The starting design was a 122-residue nanobody with no settled way of sitting on its target, the energy transducer TonB from Methylococcaceae (possibly just one domain of it). All the structures and binding effects described here were computed, and none was measured.

Target: MSRVEPRYPFRAAARGIEGWVEIDITVSPAGTVSDARVVDASPEGIFDRAALEAIRQWRFKPAFRDGRAVEQQATQIVRFRLKKRR

Starting nanobody: QVQLQESGGGLVQAGGSLRLSCAAAGRTFLIIRLGWFRQAPGKEREFVGTMFLSGGDPYYADSVKGRFIISRDNAKNTVYLQMNSLKPEDTAVYYCAAIVDLTGDGLYKRYWGQGTQVTVSS

This is the structural model for those sequences.
Amino acid sequence: MSRVEPRYPFRAAARGIEGWVEIDITVSPAGTVSDARVVDASPEGIFDRAALEAIRQWRFKPAFRDGRAVEQQATQIVRFRLKKRR
Amino acid sequence: QVQLQESGGGLVQAGGSLRLSCAAAGRTFLIIRLGWFRQAPGKEREFVGTMFLSGGDPYYADSVKGRFIISRDNAKNTVYLQMNSLKPEDTAVYYCAAIVDLTGDGLYKRYWGQGTQVTVSS
């Protein structure tokens, strides 16, 4: 599985703001993200776009039912943390 | 695969304190985040606070920062919400929520508890 790292929004990084975005996703039979929707975030509205832009490029292991790849619903969290400074 | 049970709700006078508990059962080693949400009558469910089990400080909504403290007991798979200096506007049903990594490969599912009522009278 591969994950694209989200771009940290410049204004949030400059202000020292950290947070997370919770996203409900649909994973296609091919392992791609075919739909993504923000369901919660803290702080609201700060990281949503960056998280969505990243998660749409993620790839997941397909689910199987009776030997066939199927669509699945899942949740993902994209966390935004700044490296600690001395 | 994960069950959540809240306890500790009740009626309290403004200025008082309550401690809520959320006990997790089932495949608890798959939990990556535990948190608290609340819903007042006629309002949307709102975030209260959360902690990631991988570490770091908890995150809090501005409306409760400094008054509410999230802690956990890893041995009991329990997260607590210590609510101090309660106000009538804190009246709500409080829900515990867990984000679970179902397969260990980054596909998560959200589980909710049943909720516990907190009523703060003036």

Residues are numbered sequentially along each chain, without an antibody numbering scheme. Each variant was built on, and compared with, the best design up to that point, which I call the template.

The first variant had arginine in place of Ser54 in CDR2 and threonine in place of Asp105 in CDR3, and predicted binding was greatly improved. The nanobody now took up a defined position, with Arg54 making a backbone hydrogen bond to the target's Arg79 and Thr105 just brushing the target's Met1 and Phe60. Such modest contacts hardly explained so large a gain, and neither change was tried alone. Both were carried forward as the new template.

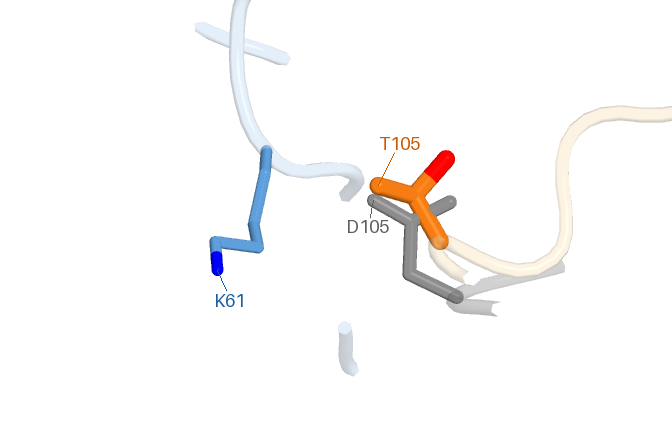
Threonine in place of Asp105 near the target's Lys61, with the old side chain gray, the new one orange and target residues blue. The close-ups each come from a single predicted structure, whose polar contacts are dashed; the text goes by what most predictions agree on, which may be fewer bonds.

Methionine in place of Leu107, in CDR3, was predicted to impair binding severely. The leucine had rested against the target's Phe60 and Ala74, whereas the methionine found no lasting partner. Both are hydrophobic, so the site probably favored leucine's compact, branched shape over a longer, more flexible chain. Leu107 stayed.

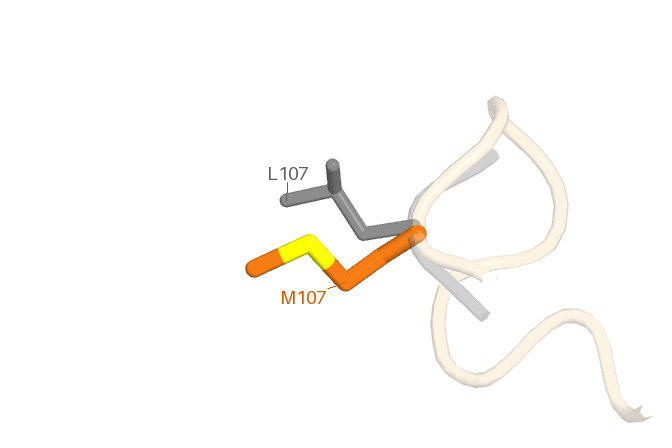
Methionine in place of Leu107, with the old binder laid onto the new pose and no target residue near enough to draw.

With proline in place of Gly106, also in CDR3, predicted binding was sharply reduced. The glycine backbone had hydrogen-bonded to the target's Gln76, and the variant had no reliable placement at all. Proline restricts backbone angles, which this template may have accommodated poorly, so the glycine was kept.

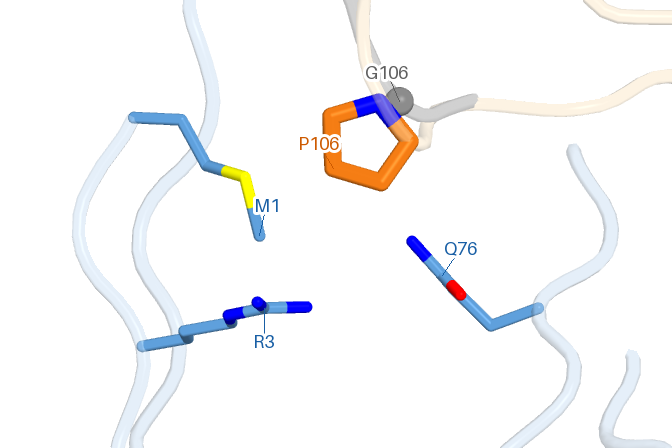
Proline in place of Gly106, with the target's Met1, Arg3 and Gln76.

Arginine in place of Lys109, further along CDR3, was predicted to be very harmful. The lysine had only grazed the target's Thr75 and arginine preserved its charge, yet the complex lost its defined arrangement. The contacts did not explain this, and the change was dropped.

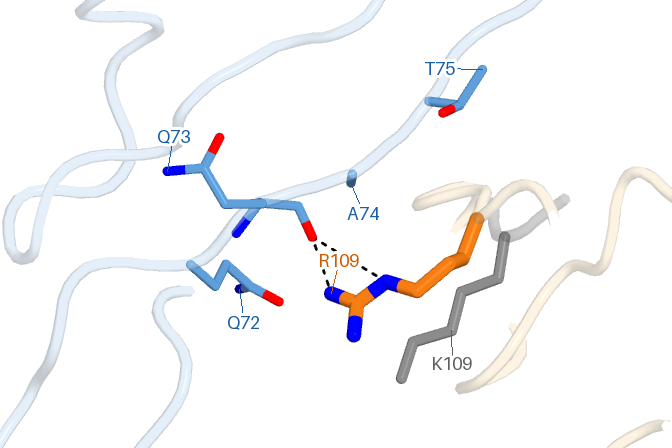
Arginine in place of Lys109, beside the target's Gln72, Gln73, Ala74 and Thr75.

The next variant touched all three loops, with tyrosine in place of Ile32, aspartate in place of Gly55 and phenylalanine in place of Tyr108. Together these were predicted to improve binding. In CDR1, Ile32 had made no consistent contact, but the larger tyrosine reached the target's Ile77. In CDR2, Gly55 had merely skimmed the target's Arg79 and Arg81, while aspartate formed salt bridges with both and with Arg85. The binder's unchanged Asp57 also gained a bridge to Arg79.

In CDR3, Phe108 did what the tyrosine had done, lying against the target's Thr75, Gln76 and Ile77 and hydrogen-bonding backbone to backbone with Thr75. Offering acid to an arginine cluster and a ring to a hydrophobic strand residue both made chemical sense, though the credit could not be divided. All three changes entered the template.

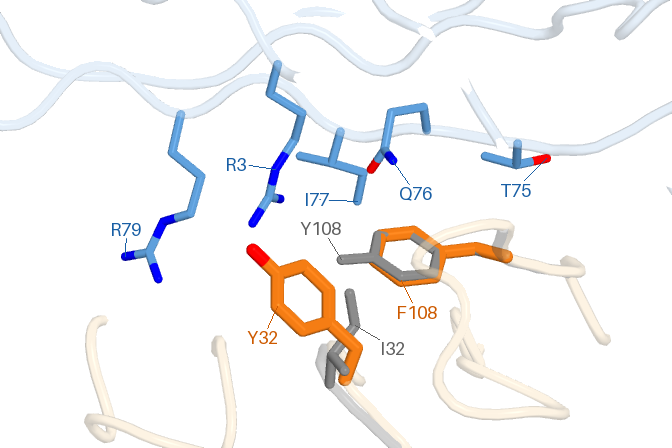
Phenylalanine in place of Tyr108 and tyrosine in place of Ile32, with the target's Arg3, Thr75, Gln76, Ile77 and Arg79.

Aspartate in place of Tyr59, proline in place of Gly106 and histidine in place of Arg110 were then combined, and predicted binding was heavily reduced. Tyr59, in CDR2, had covered the target's Gly19 and Trp20 and hydrogen-bonded to Arg79. Arg110, in CDR3, had paired with the target's Glu22 and Asp24 and hydrogen-bonded to Thr75. Aspartate lacks the ring, histidine is shorter than arginine and mostly neutral, and proline again disturbed the residue bonded to Gln76. Any of these could have contributed to the loss of a dependable placement, and none was kept.

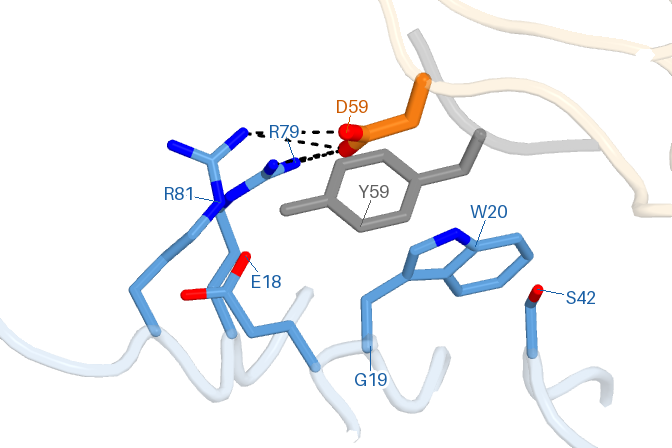
Aspartate in place of Tyr59, with the target's Glu18, Gly19, Trp20, Ser42, Arg79 and Arg81.

Threonine in place of Asp57 together with glycine in place of Tyr59 was predicted to impair binding badly. Asp57 had bridged to the target's Arg79 and Arg85, but neutral threonine scarcely reached Arg79. Glycine gave up the tyrosine's hold on Gly19, Trp20 and Arg79. The binder's Arg110 picked up some packing against the target's Glu22, apparently too little to make up for CDR2 losing both a charge and a ring. The template was unchanged.

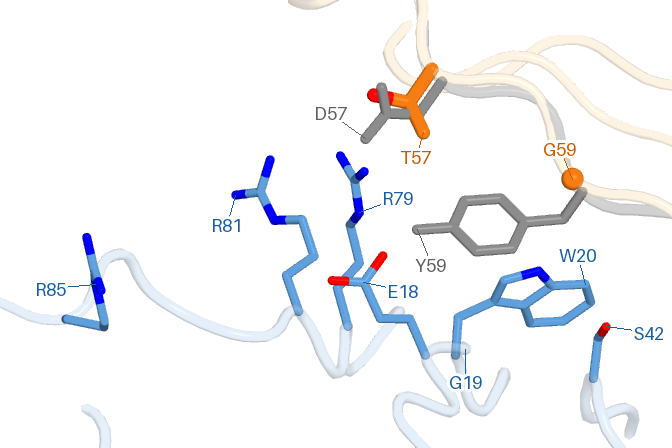
Glycine in place of Tyr59 and threonine in place of Asp57, with the target's Glu18, Gly19, Trp20, Ser42, Arg79, Arg81 and Arg85.

Lysine in place of Asp57, on its own, was predicted to be harmful. The salt bridges to the target's Arg79 and Arg85 disappeared, and the lysine made no stable contact instead. This single change suggested that a positive charge was a poor match for the arginine cluster. Asp57 was retained.

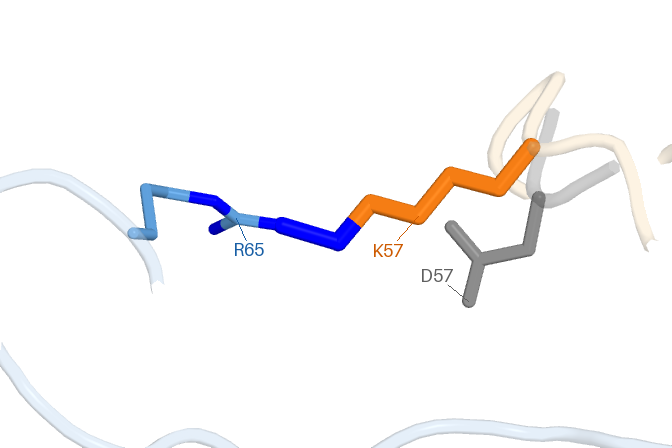
Lysine in place of Asp57, with the old binder laid onto the new pose and the target's Arg65 drawn.

Another CDR2 variant carried glycine in place of Phe52, asparagine in place of Asp55 and glutamate in place of Asp57. Predicted binding was greatly reduced. Phe52 had lain across the target's Trp20, Ile77 and Arg79, linking two strands, and glycine left nothing to fill that space. Asparagine removed the charge that had engaged Arg79, Arg81 and Arg85, while glutamate kept its charge but held it farther out. With no trustworthy complex to inspect, these effects could not be separated, and the variant was discarded.

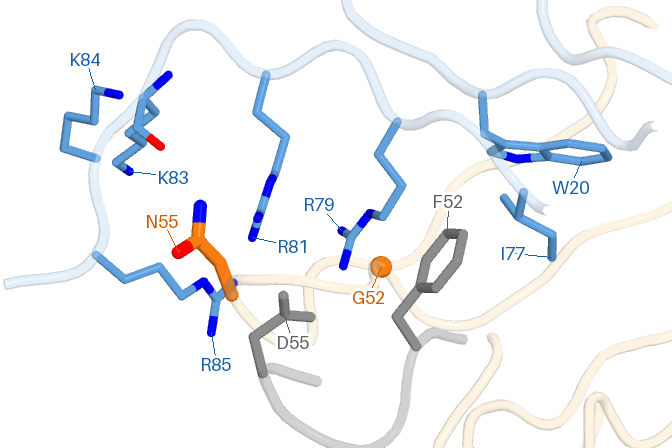
Glycine in place of Phe52 and asparagine in place of Asp55, laid onto the earlier pose, with the target's Trp20, Ile77, Arg79, Arg81, Lys83, Lys84 and Arg85.

In CDR3, serine in place of Gly106 plus leucine in place of Arg110 was predicted to be very harmful. Leucine could not replace the arginine's salt bridges to the target's Glu22 and Asp24 or its hydrogen bond to Thr75. Serine may also have altered the backbone that met Gln76. The nanobody again had no clear position, and neither change survived.

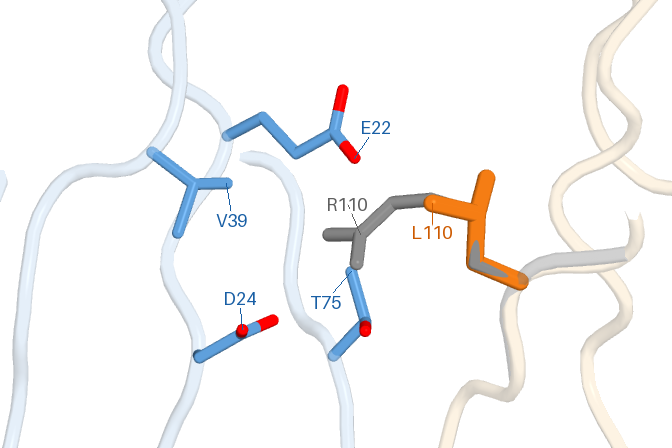
Leucine in place of Arg110, laid onto the earlier pose, with the target's Glu22, Asp24, Val39 and Thr75.

Lysine in place of Thr50, paired with asparagine in place of Asp55, was predicted to impair binding strongly. The small threonine in CDR2 had tucked against the target's Trp20, where a long, charged side chain may not have fitted. The asparagine again withdrew an acid from the arginine cluster. No convincing arrangement emerged, and the template stood.

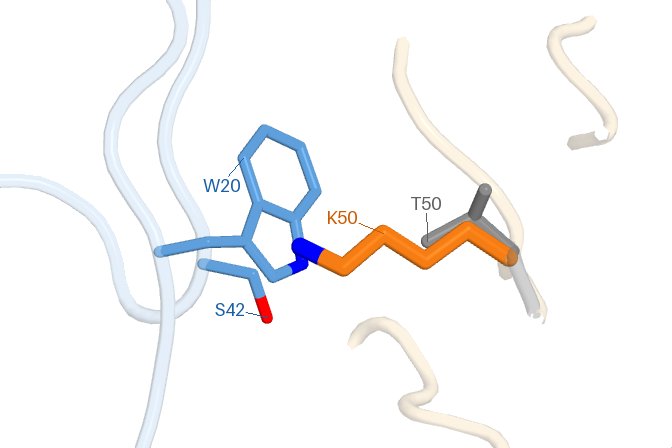
Lysine in place of Thr50, laid onto the earlier pose, with the target's Trp20 and Ser42.

With lysine in place of Phe108, predicted binding was improved. The lysine kept the backbone hydrogen bond and packing with the target's Thr75 but gave up the packing on Gln76 and Ile77. The binder's Arg110 also lost its hydrogen bond to Thr75. These losses did not explain a gain, though they suggested that the backbone pairing, shared by tyrosine, phenylalanine and lysine, mattered more here than a ring. Lys108 joined the template.

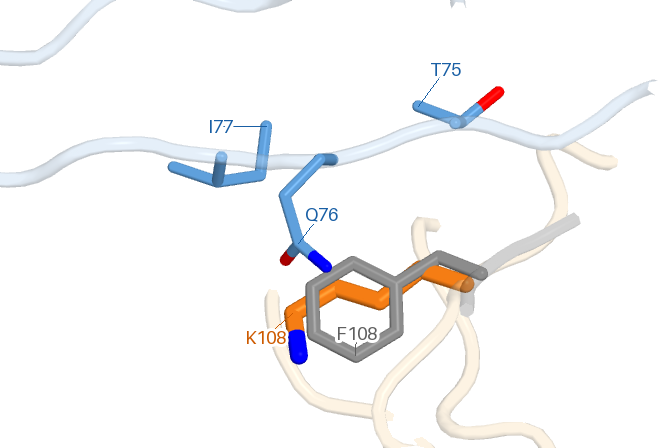
Lysine in place of Phe108, with the target's Thr75, Gln76 and Ile77.

The following variant had leucine in place of Ile99, proline in place of Gly106 and phenylalanine in place of Lys108, all in CDR3. This set was predicted to impair binding. Ile99 had touched only the target's Ile77, and leucine added Glu22 and Thr75. Proline this time kept the backbone bond to Gln76 and packed against Met1 and Phe60, so it was not always incompatible with the interface. Phe108 regained Gln76 and Ile77, and Arg110 recovered its bond to Thr75, but the binder's Leu107 lost the target's Gln72. A longer list of contacts had not made a better design, and the set was rejected.

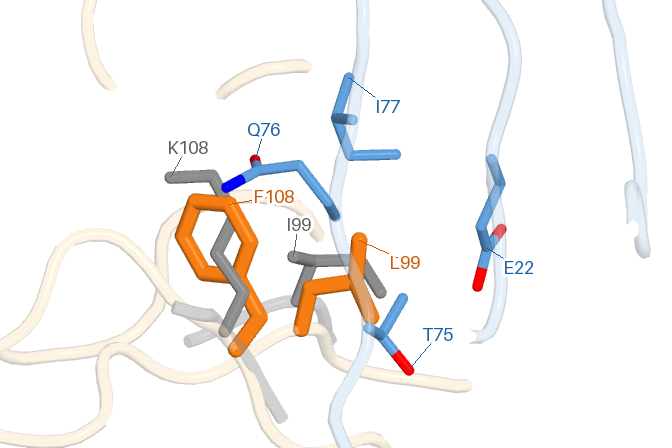
Phenylalanine in place of Lys108 and leucine in place of Ile99, with the target's Glu22, Thr75, Gln76 and Ile77.

For lysine in place of Asp57, proline in place of Gly106 and phenylalanine in place of Lys108, predicted binding was reduced. Lys57 traded the bridge to the target's Arg79 for one to Glu18, but sat near the like charge of Arg81. Pro106, Phe108 and Arg110 behaved as in the previous variant. Meanwhile Leu107 came away from the target's Val27 and Gln72, and the framework's Arg45 lost its salt bridge to the target's Asp40. The costs seemed to be spread across the interface, and nothing was carried forward.

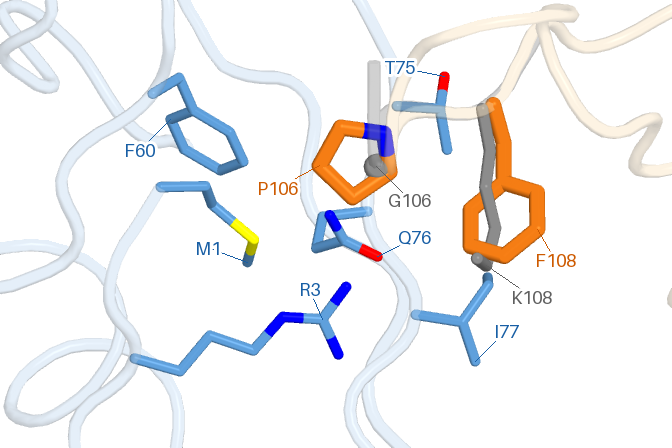
Phenylalanine in place of Lys108 and proline in place of Gly106, with the target's Met1, Arg3, Phe60, Thr75, Gln76 and Ile77.

Leucine in place of Ile99, isoleucine in place of Leu102 and phenylalanine in place of Lys108 were together predicted to be harmful. Position 102, in CDR3, held no regular contact with either side chain. Leu99 lay on the target's Thr75 and Ile77, and the Phe108 packing and the Arg110 bond to Thr75 returned. However, the binder's Arg33 lost its packing on Trp20, Arg45 lost Asp40 and Leu107 lost Gln72. The template was kept.

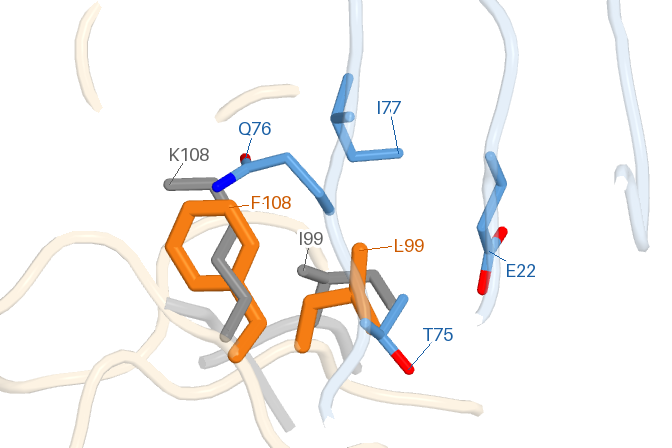
Phenylalanine in place of Lys108 and leucine in place of Ile99, from the variant also changed at 102, with the target's Glu22, Thr75, Gln76 and Ile77.

Leucine in place of Ile99 and phenylalanine in place of Lys108, with nothing else, were predicted to impair binding. Leu99 reached the target's Glu22, Thr75 and Ile77, and the binder's Tyr59 gained Glu18. Phe108 and Arg110 recovered their earlier contacts, while Arg33, Arg45 and Leu107 suffered the same losses as just before. Every return to phenylalanine had coincided with Leu107 leaving Gln72, hinting that the ring shifted how CDR3 sat. Leu99 was never tried alone, so its own effect remained uncertain. Neither change was adopted.

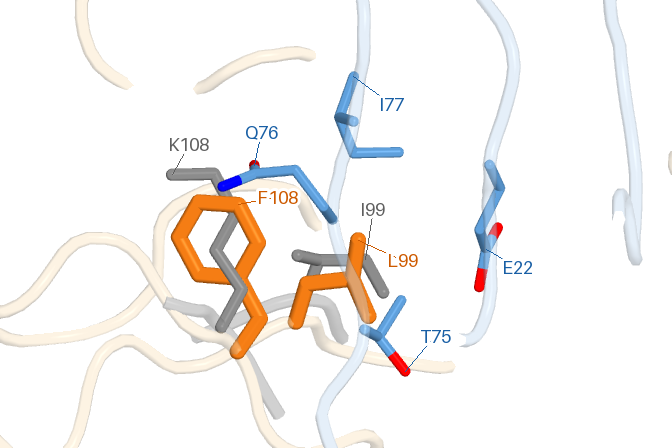
Phenylalanine in place of Lys108 and leucine in place of Ile99 as a pair, with the target's Glu22, Thr75, Gln76 and Ile77.

Arginine in place of Lys109, tried on this template, left predicted binding essentially unchanged. The faint contact with the target's Thr75 vanished, and the binder's Lys108 came near the like-charged Arg3 of the target. A change predicted to be very harmful earlier was now harmless, so its effect seemed to depend on the rest of the design. Lys109 stayed.

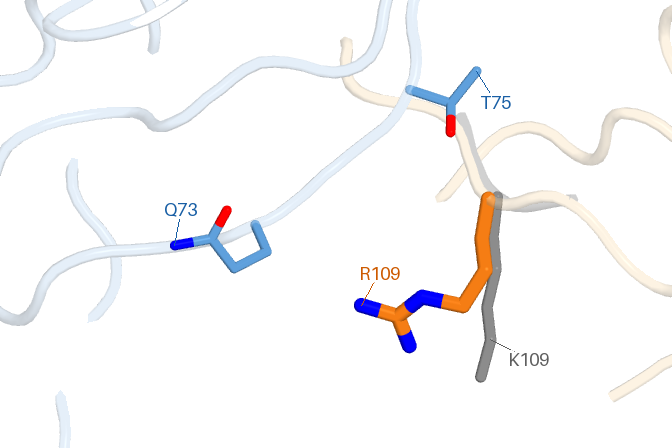
Arginine in place of Lys109, with the target's Gln73 and Thr75.

The best design overall was therefore the template carrying Tyr32, Arg54, Asp55, Thr105 and Lys108. Its predicted binding was greatly improved over the start, and its modelled interface was well defined.

Final nanobody: QVQLQESGGGLVQAGGSLRLSCAAAGRTFLIYRLGWFRQAPGKEREFVGTMFLRDGDPYYADSVKGRFIISRDNAKNTVYLQMNSLKPEDTAVYYCAAIVDLTGTGLKKRYWGQGTQVTVSS

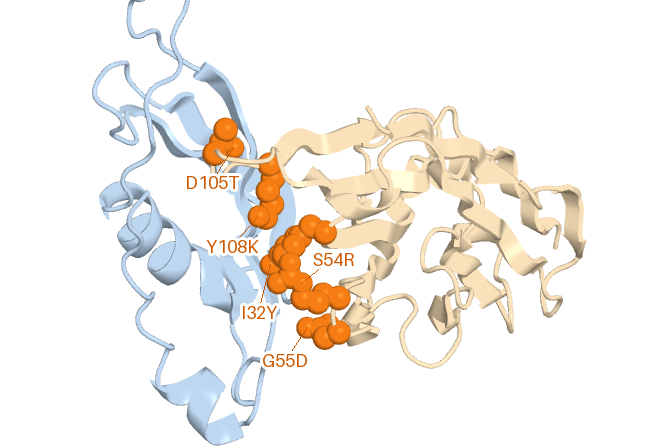
The whole final complex, with the target pale blue, the binder pale orange and the side chains that differ from the start as orange spheres.

The predictions favored a binder that covered the target's strands with aromatic and hydrophobic side chains. The binder's Phe47, Phe52 and Tyr59 gathered around the target's Trp20, while Tyr32, Phe52 and Ile99 covered Ile77. Leucine at 107 fitted among Val27, Phe60, Gln72 and Ala74. Beside it, the backbones of Gly106 and Lys108 bonded to the target's Gln76 and Thr75, with lysine preferred over phenylalanine at 108.

They also favored matching charges around that core. Aspartates at binder positions 55 and 57 faced the target's Arg79, with Asp55 also reaching Arg81. Arginines met the target's acids: Arg33 at Glu22, Arg110 at Glu22 and Asp24, and Arg45 at Asp40, against which the framework's Phe37 also packed.

The clearest things to avoid, by these predictions, were methionine at 107 and a positive charge at 57. Replacing Gly106 never helped. Variants that removed the rings at 52 or 59, neutralized Asp55, replaced Arg110 or put lysine at 50 were also disfavored, although those changes were only seen in combination.